Target, the oxidative damage protection protein from Pseudomonadota (possibly a single domain of it): MHTKIMCQHLGSLQTRFDEPPYPGKIGKVVLQYISQEAWQLWLEEQTKLINENRLSPLEHDDRKQLEQKLIHYLGLAGYLDEIQQK

Starting binder, a nanobody (VHH): QVQLVESGGRLVQTGGSLRLSCAASGDTSGITLMGWFRQAPGKEREFVAAILLSTGILYYADSVAGRFTISRDNAKNTVALQMNSLKPEDTAIYYCAARDENDDGDSRLYWGQGTQVTVSS

Backbone model:
């Protein structure tokens, strides 16, 4: 039985996560606001970014770049700022 | 000081499935990421998939996305690559790789000896 959430990325009721799919504050925001369907779209975008930008996930700086792209793609910056206010 | 041992490569038919495994041993405390690269004859080694061990974050090359799945095995310091819907283009030597990021700015990649995957038409 899959519980639904109003996904802030897709703008519709979609399948919510039961556990954060990403660590830390990003994971908490994704759990609260982002659907499994939107996350899958991000994973597809990440794969394209790796190919198009010739990124090496074995390199720390490239992984940080991908994390920033994740925040931008799913529109998480505002939610992350709200958590930091607490 | 890190040793990587791949297993599971063999001959399979197009459309088939295969599971590769890589076990890390030695001083693994600094290993932050493990993954797979492959090298076909006459081509440069290319990235296939990786998992960030502390977080579970997954990375895939475009050529394998949707067909391959990297996962952390329940065995200590072991990662697996589940390969489905195999194509002749997937024929390559598959290398396990690990990144040690506790080393200084010259962090090193450790490589396995490779395991041959051959996909027949």
């Amino acid at each position: 039985m899959h519980t639904k959430i109003m996904c802030q990325h897709l703008g519709s009721l979609q399948t919510r996560f039961d556990e954060p799919p990403y660590p830390g504050k990003i994971g908490k925001v994704v759990l609260q606001y982002i659907s499994q369907e939107a996350w899958q779209l991000w994973l597809e975008e990440q794969t394209k970014l790796i190919n198009e930008n010739r990124l090496s996930p074995l390199e720390h700086d490239d992984r940080k770049q991908l994390e920033q792209k994740l925040i931008h793609y799913l529109g998480l910056a505002g939610y992350l700022d709200e958590i930091q206010q607490k | 000081q890190v040793q990587l041992v791949e297993s599971g490569g063999r001959l399979v038919q197009t459309g088939g499935s295969l599971r590769l495994s890589c076990a890390a041993s030695g001083d693994t405390s600094g290993i932050t990421l493990m993954g797979w690269f492959r090298q076909a004859p006459g081509k440069e080694r290319e990235f296939v998939a990786a998992i960030l061990l502390s977080t579970g974050i997954l990375y895939y090359a475009d050529s394998v996305a949707g067909r391959f799945t990297i996962s952390r095995d329940n065995a200590k310091n072991t990662v697996a690559l589940q390969m489905n819907s195999l194509k002749p283009e997937d024929t390559a030597i598959y290398y396990c790789a690990a990144r040690d990021e506790n080393d200084d700015g010259d962090s090193r990649l450790y490589w396995g000896q490779g395991t041959q995957v051959t996909v027949s038409s």

The site on the target combines a helical surface, including Gln46, Ile50, Arg63 and Leu66, with loops running from Pro20 to Pro23 and from Leu55 to Glu59. The nanobody meets it with its CDR loops and part of its framework. Residues are numbered sequentially along each chain, without an antibody numbering scheme. All structures and binding effects described here are computed, and none has been measured. Each design makes a replacement in the running best, initially the starting binder, and is compared with it.

The first design is p.Tyr59Phe, in CDR2, where the tyrosine lies against the target's Gln46, Ile50, Pro57, Arg63 and Leu66. Predicted binding is weaker. No reliable binding mode emerges, so the new contacts are unknown. Phenylalanine lacks only the hydroxyl, which may help seat the ring in this version of the binder.

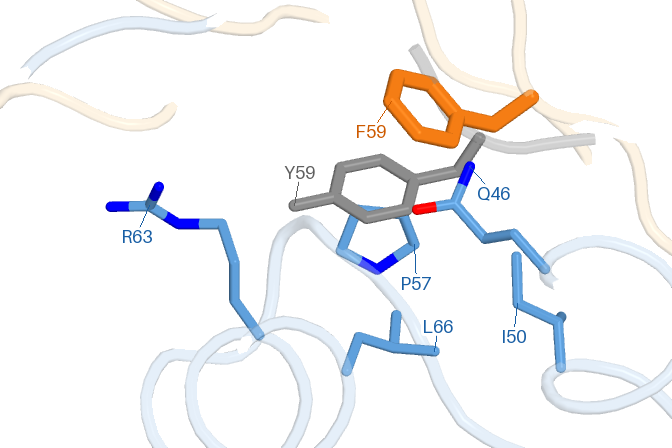
Close-up of p.Tyr59Phe with the old side chain in gray, the new one in orange, and target residues Gln46, Ile50, Pro57, Arg63 and Leu66 in blue. In every panel, a dashed line is a polar contact in that particular model; a bond that most other predictions lack is treated as absent in the text.

With p.Tyr59His, a smaller, more polar ring takes the tyrosine's place against the same patch. The design underperforms in silico, and its placement on the target is uncertain. Histidine may cover the nonpolar Ile50, Pro57 and Leu66 less well.

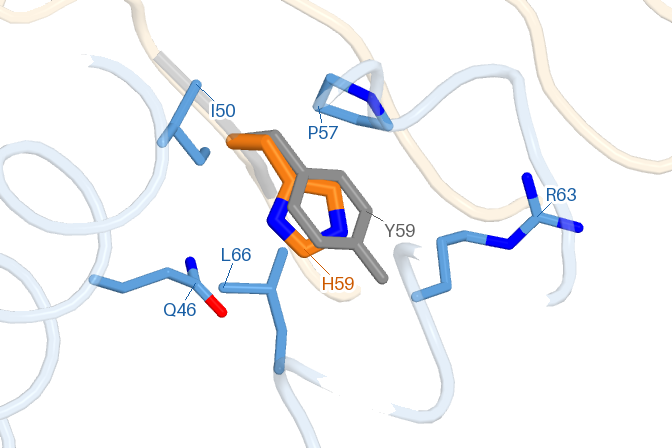
p.Tyr59His, laid onto the earlier design's pose, with target Gln46, Ile50, Pro57, Arg63 and Leu66.

At the base of CDR3, p.Ala97Gly removes a methyl group that only grazes the target's Leu58. The predicted effect is negative, and the complex cannot be modelled with confidence. So marginal a contact hardly explains this; glycine's flexibility might loosen the foot of the loop.

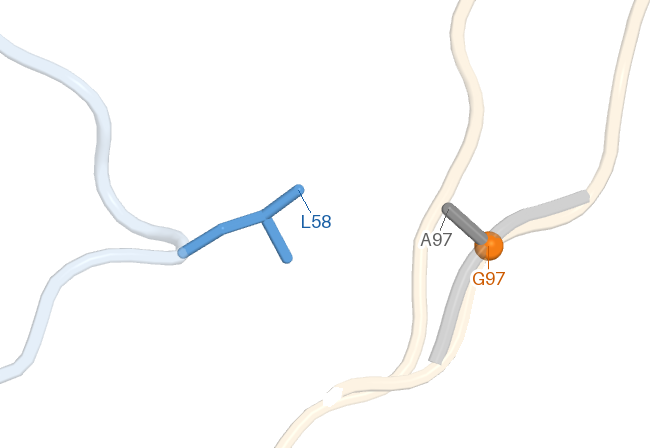
p.Ala97Gly, overlaid on the earlier design's pose, beside target Leu58.

The replacement p.Tyr59Leu puts a branched aliphatic side chain where the ring spans the target's Gln46, Ile50, Pro57, Arg63 and Leu66. It is predicted to diminish binding, with no dependable pose. Hydrophobicity alone is apparently not enough, perhaps because leucine lacks the ring's reach and flat face.

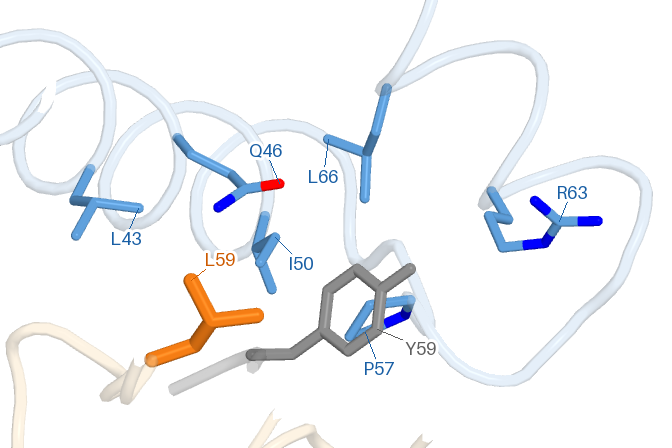
p.Tyr59Leu among target Leu43, Gln46, Ile50, Pro57, Arg63 and Leu66.

Next is p.Arg99Val in CDR3. The arginine forms a salt bridge with the target's Glu59 and a hydrogen bond to the backbone of its Leu58. Predicted binding is about the same, and the running best keeps arginine. Valine gives up both polar interactions and rests against target Leu58, a nonpolar contact that may offset the loss.

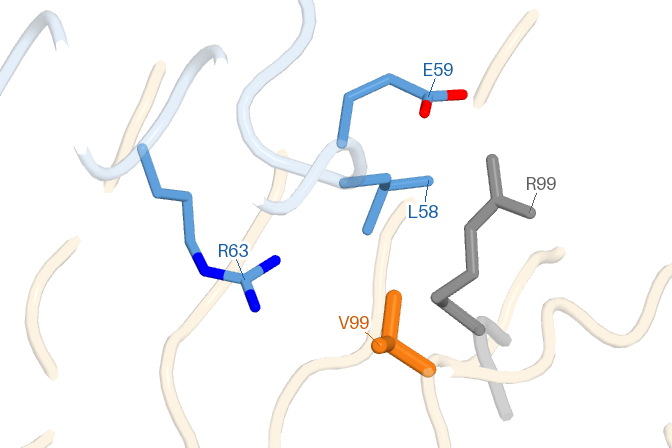
p.Arg99Val with target Leu58, Glu59 and Arg63.

In CDR2, p.Leu52Arg introduces a long, charged side chain where leucine leans on the target's Arg63. This design underperforms in silico and has no well-defined position on the target. Repulsion between the two arginines is a plausible cause, as is crowding.

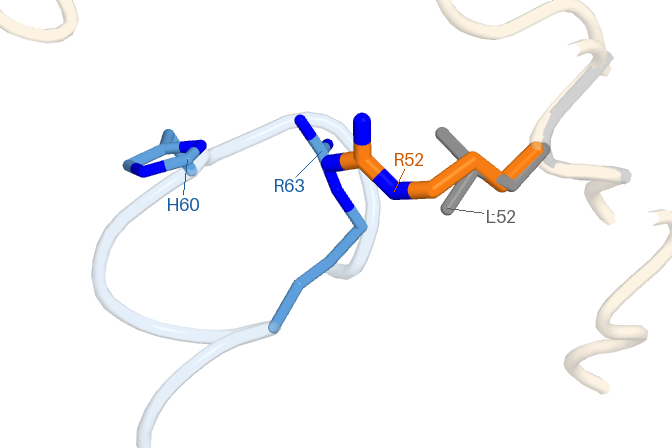
p.Leu52Arg, placed on the earlier design's pose, with target His60 and Arg63.

The design p.Tyr59Thr offers a short, hydroxyl-bearing side chain in place of the ring that covers target Ile50, Pro57 and their neighbors. The predicted effect is negative, and the binding mode is unresolved. Threonine is probably too short to fill the space or to put its hydroxyl where tyrosine's lies.

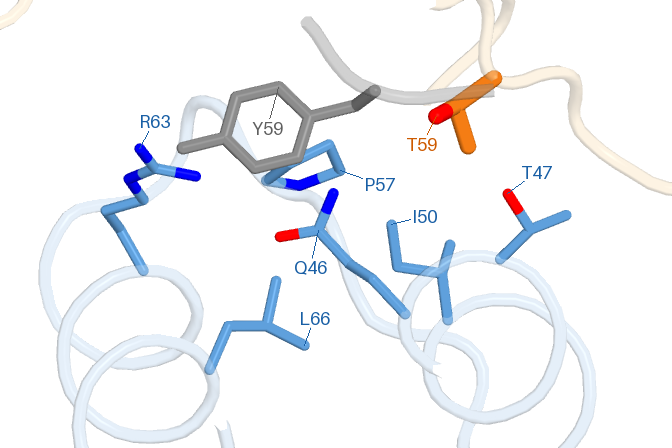
p.Tyr59Thr with target Gln46, Thr47, Ile50, Pro57, Arg63 and Leu66.

With p.Arg99His, an imidazole ring replaces the group that bonds to the target's Glu59 and Leu58 backbone. Predicted binding is weaker, with no trustworthy arrangement to inspect. Shorter than arginine and mostly uncharged, histidine may lose the salt bridge without supplying the compact nonpolar contact that valine makes.

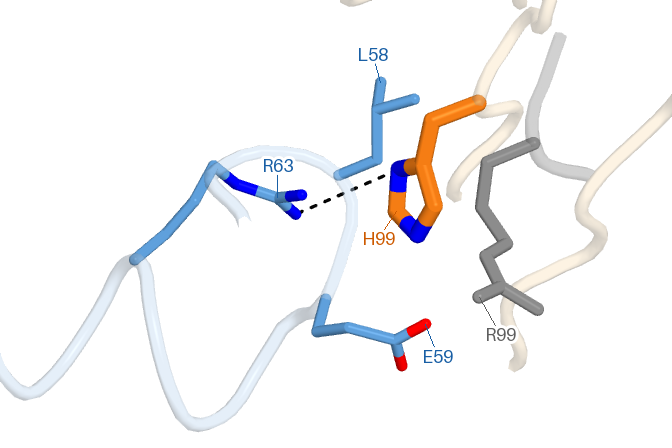
p.Arg99His near target Leu58, Glu59 and Arg63.

Further along CDR3, p.Glu101Gln changes a residue that forms a salt bridge with the target's Arg63. The replacement is predicted to diminish binding and leaves the docking uncertain. Because glutamine is nearly the same size and shape, the missing negative charge is the likeliest reason.

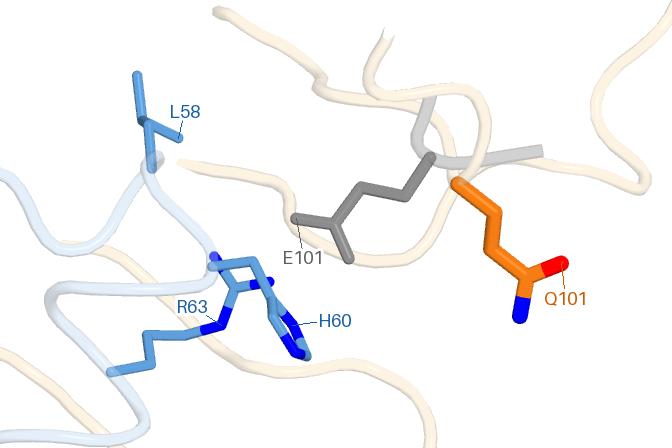
p.Glu101Gln, superimposed on the earlier design's pose, with target Leu58, His60 and Arg63.

Back in CDR2, p.Tyr59Asn sets a small amide where tyrosine touches the target's Gln46, Ile50, Pro57, Arg63 and Leu66. It underperforms in silico, without a convincing pose. Like the other smaller side chains tried here, asparagine probably leaves much of this patch uncovered.

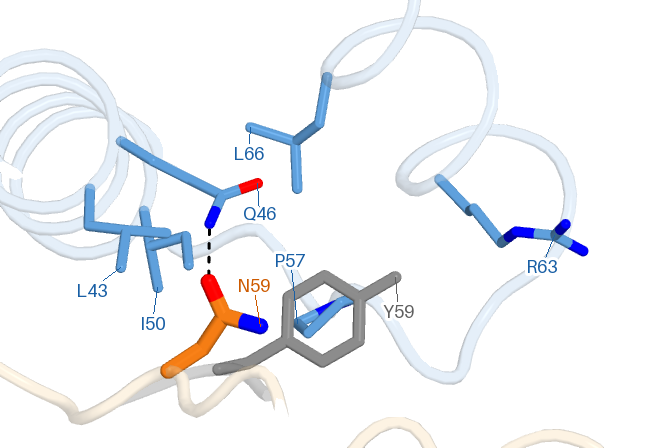
p.Tyr59Asn amid target Leu43, Gln46, Ile50, Pro57, Arg63 and Leu66.

The replacement p.Ala97Ile enlarges the side chain that just brushes the target's Leu58. Its predicted effect is negative, and no clear complex results. Since glycine also fares poorly, alanine may be about the right size for this spot, with isoleucine crowding its surroundings.

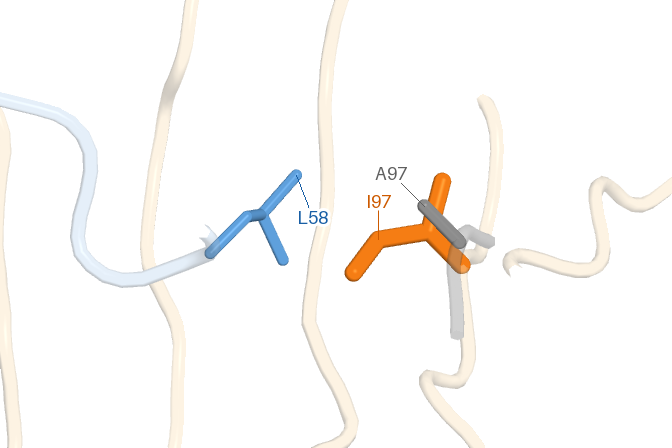
p.Ala97Ile next to target Leu58.

In p.Ile57Leu, the side-chain branch moves one carbon outward on a CDR2 residue that touches the target's Tyr22 and Pro23. This is predicted to boost binding, and the design becomes the running best. Leu57 keeps the Tyr22 contact and trades Pro23 for Trp39. Nearby, binder Leu52 picks up Pro23, and binder Thr55 now touches Pro21 and hydrogen-bonds to its backbone, while binder Leu33 loses contact with target Leu58. Leucine's shape seems to let CDR2 settle more closely against the proline-rich loop.

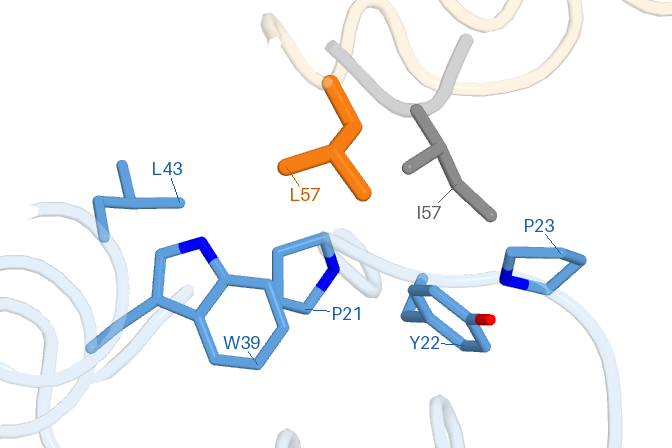
p.Ile57Leu with target Pro21, Tyr22, Pro23, Trp39 and Leu43.

On this new background comes p.Arg99Ile. Here the arginine lies against target Leu58, bonds to its backbone and pairs with Glu59. Predicted binding is weaker, and the binder cannot be placed reliably. Isoleucine's extra carbon may fit less well than valine does, though the two are tested on different backgrounds, so size is not isolated as the cause.

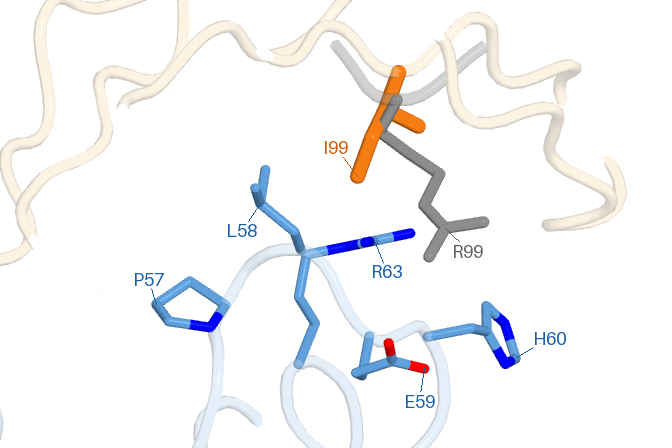
p.Arg99Ile with target Pro57, Leu58, Glu59, His60 and Arg63.

The replacement p.Thr55Val swaps a hydroxyl for a methyl in CDR2. The threonine contacts the target's Pro21, Tyr22 and Pro23 and donates a hydrogen bond to the Pro21 backbone. The design outperforms the running best in silico and takes its place. Valine loses the hydrogen bond but still touches the same residues. Binder Leu33 regains target Leu58, and binder Leu57 no longer reaches Trp39. A fully nonpolar side chain probably suits these proline and tyrosine rings well enough to outweigh the lost bond.

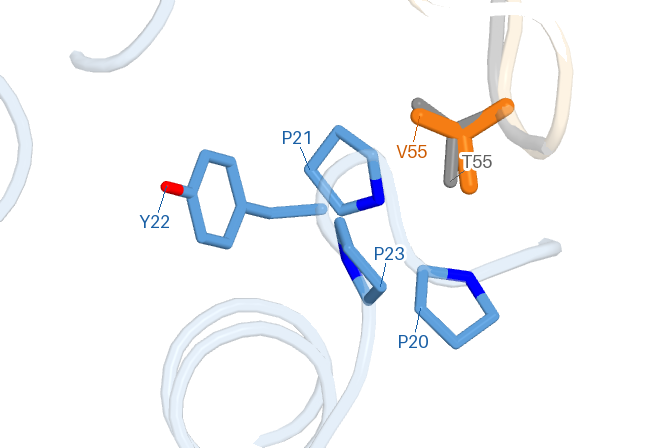
p.Thr55Val against target Pro20, Pro21, Tyr22 and Pro23.

With Leu57 and Val55 in place, p.Leu57Gln puts a polar amide where leucine rests against the target's Tyr22. The predicted effect is negative. Glutamine still touches Tyr22, so the contacts alone do not account for the result. Partly burying an amide beside an aromatic ring is probably less favorable than burying leucine.

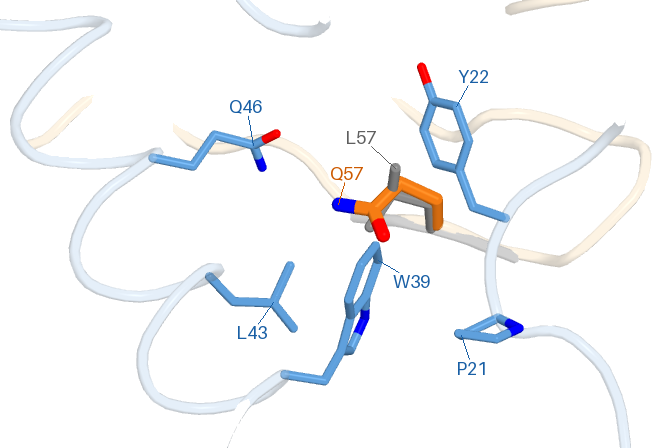
p.Leu57Gln with target Pro21, Tyr22, Trp39, Leu43 and Gln46.

One position along, p.Leu58Ile changes the binder's own Leu58, which in the running best makes only glancing contact with the target's Gln46. It is predicted to diminish binding. The backbone of Ile58 hydrogen-bonds to Gln46, but binder Leu33 loses its contact with target Leu58. Branching close to the backbone may shift the CDR2 strand unfavorably, though the contacts give no firm explanation.

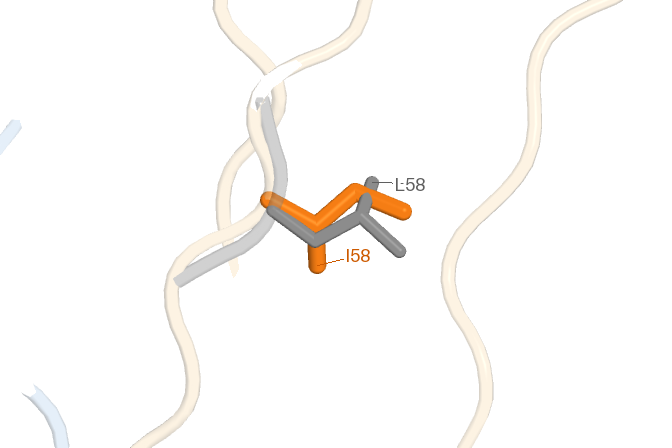
Close-up of p.Leu58Ile, with no target residue near enough to be drawn.

In CDR1, p.Gly35Arg adds a large, charged side chain at a glycine that lies just within reach of the target's Leu58. Predicted binding is much weaker, and no credible pose is found. Arginine probably occupies the room that target Leu58 needs among the nanobody's nonpolar side chains.

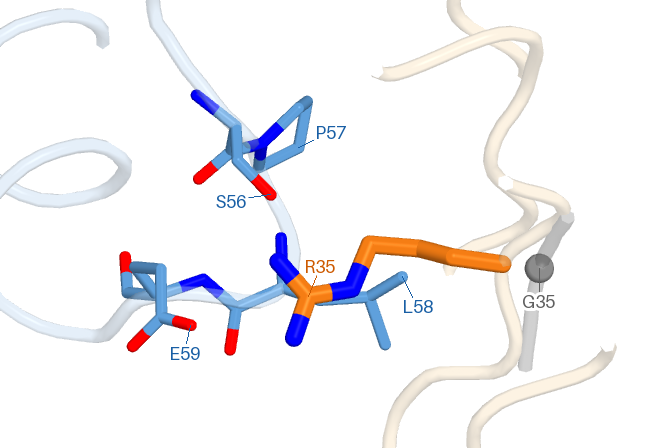
p.Gly35Arg, laid over the earlier design's pose, with target Ser56, Pro57, Leu58 and Glu59.

Also in CDR1, p.Leu33Val shortens a side chain that touches the target's Leu58 and Arg63. The design outperforms the running best in silico by a wide margin and is carried forward. Val33 keeps the Leu58 contact and drops Arg63. Binder Phe37 and Phe47 lose contact with target Ser56, and binder Ala50 with target Leu58. These losses do not explain so large a gain; one possibility is that the smaller side chain relieves crowding around target Leu58 and Arg63.

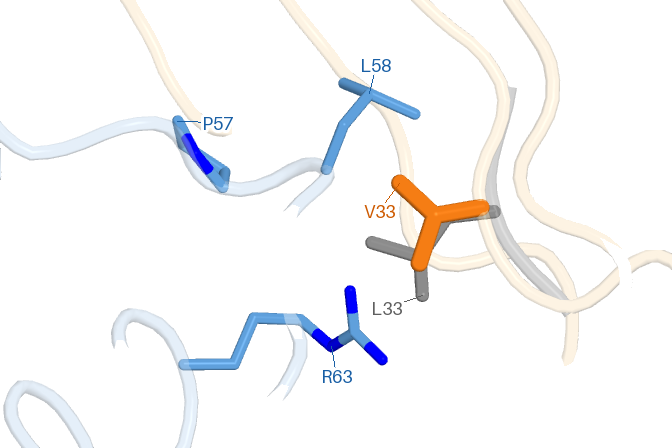
p.Leu33Val with target Pro57, Leu58 and Arg63.

The replacement p.Tyr59Phe now returns, in a binder carrying Val33, Val55 and Leu57. The tyrosine still lies against the target's Gln46, Ile50, Pro57, Arg63 and Leu66. Predicted binding is essentially unchanged, so the running best retains tyrosine. Phenylalanine preserves these contacts except for Arg63. Since the same replacement is unfavorable in the starting binder, a better fit elsewhere may have made the hydroxyl dispensable.

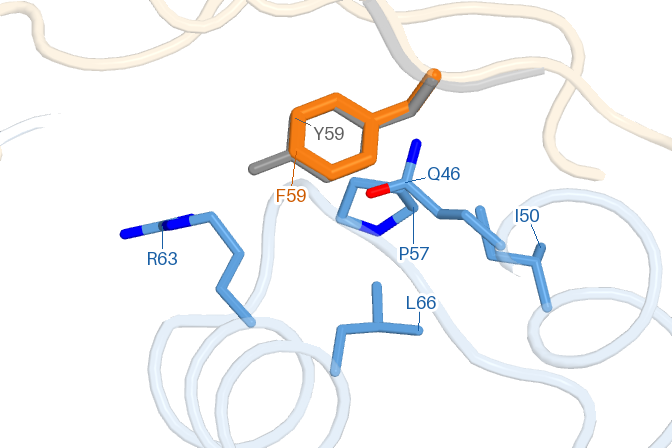
p.Tyr59Phe in the Val33 design, with target Gln46, Ile50, Pro57, Arg63 and Leu66.

The best design overall is p.Leu33Val + p.Thr55Val + p.Ile57Leu. Its predicted binding is much stronger than that of the starting binder, and its interface is modelled with confidence.

Final sequence: QVQLVESGGRLVQTGGSLRLSCAASGDTSGITVMGWFRQAPGKEREFVAAILLSVGLLYYADSVAGRFTISRDNAKNTVALQMNSLKPEDTAIYYCAARDENDDGDSRLYWGQGTQVTVSS

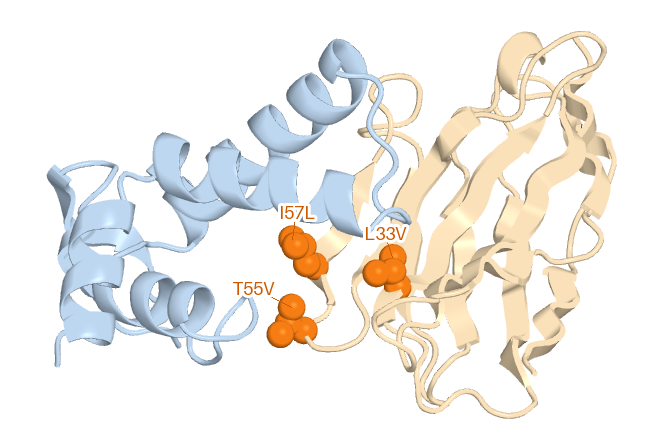
The whole final complex, with the target in pale blue, the binder in pale orange and the side chains that differ from the start as orange spheres.

Against this target, the predictions favor closely fitting nonpolar side chains with a few well-placed charges. The target's Leu58 is surrounded by binder Val33, Phe37 and Leu109. Valine is preferred to leucine at binder position 33, and the neighboring Gly35 and Ala97 are best left as they are. The target's Pro21, Tyr22 and Pro23 favor a nonpolar CDR2, with Leu52, Val55 and Leu57.

The patch around target Ile50 and Pro57 favors a large aromatic ring at binder position 59. Tyrosine is the safer choice, as phenylalanine matches it only in the improved binder. Framework Phe47 also covers this patch and Asp62 touches target Thr47 and Asn51, though neither is varied here. Target Arg63 favors an acidic partner at position 101. Arg99 pairs with target Glu59, but valine's comparable showing in the starting binder suggests that this salt bridge is not essential.

The predictions argue most strongly against arginine at binder position 35. They also disfavor arginine at 52, glutamine at 57 or 101, isoleucine at 58, histidine or isoleucine at 99, and histidine or a smaller nonaromatic side chain at 59. Every predicted gain comes from a small adjustment in the shape or polarity of a side chain that already touches the target.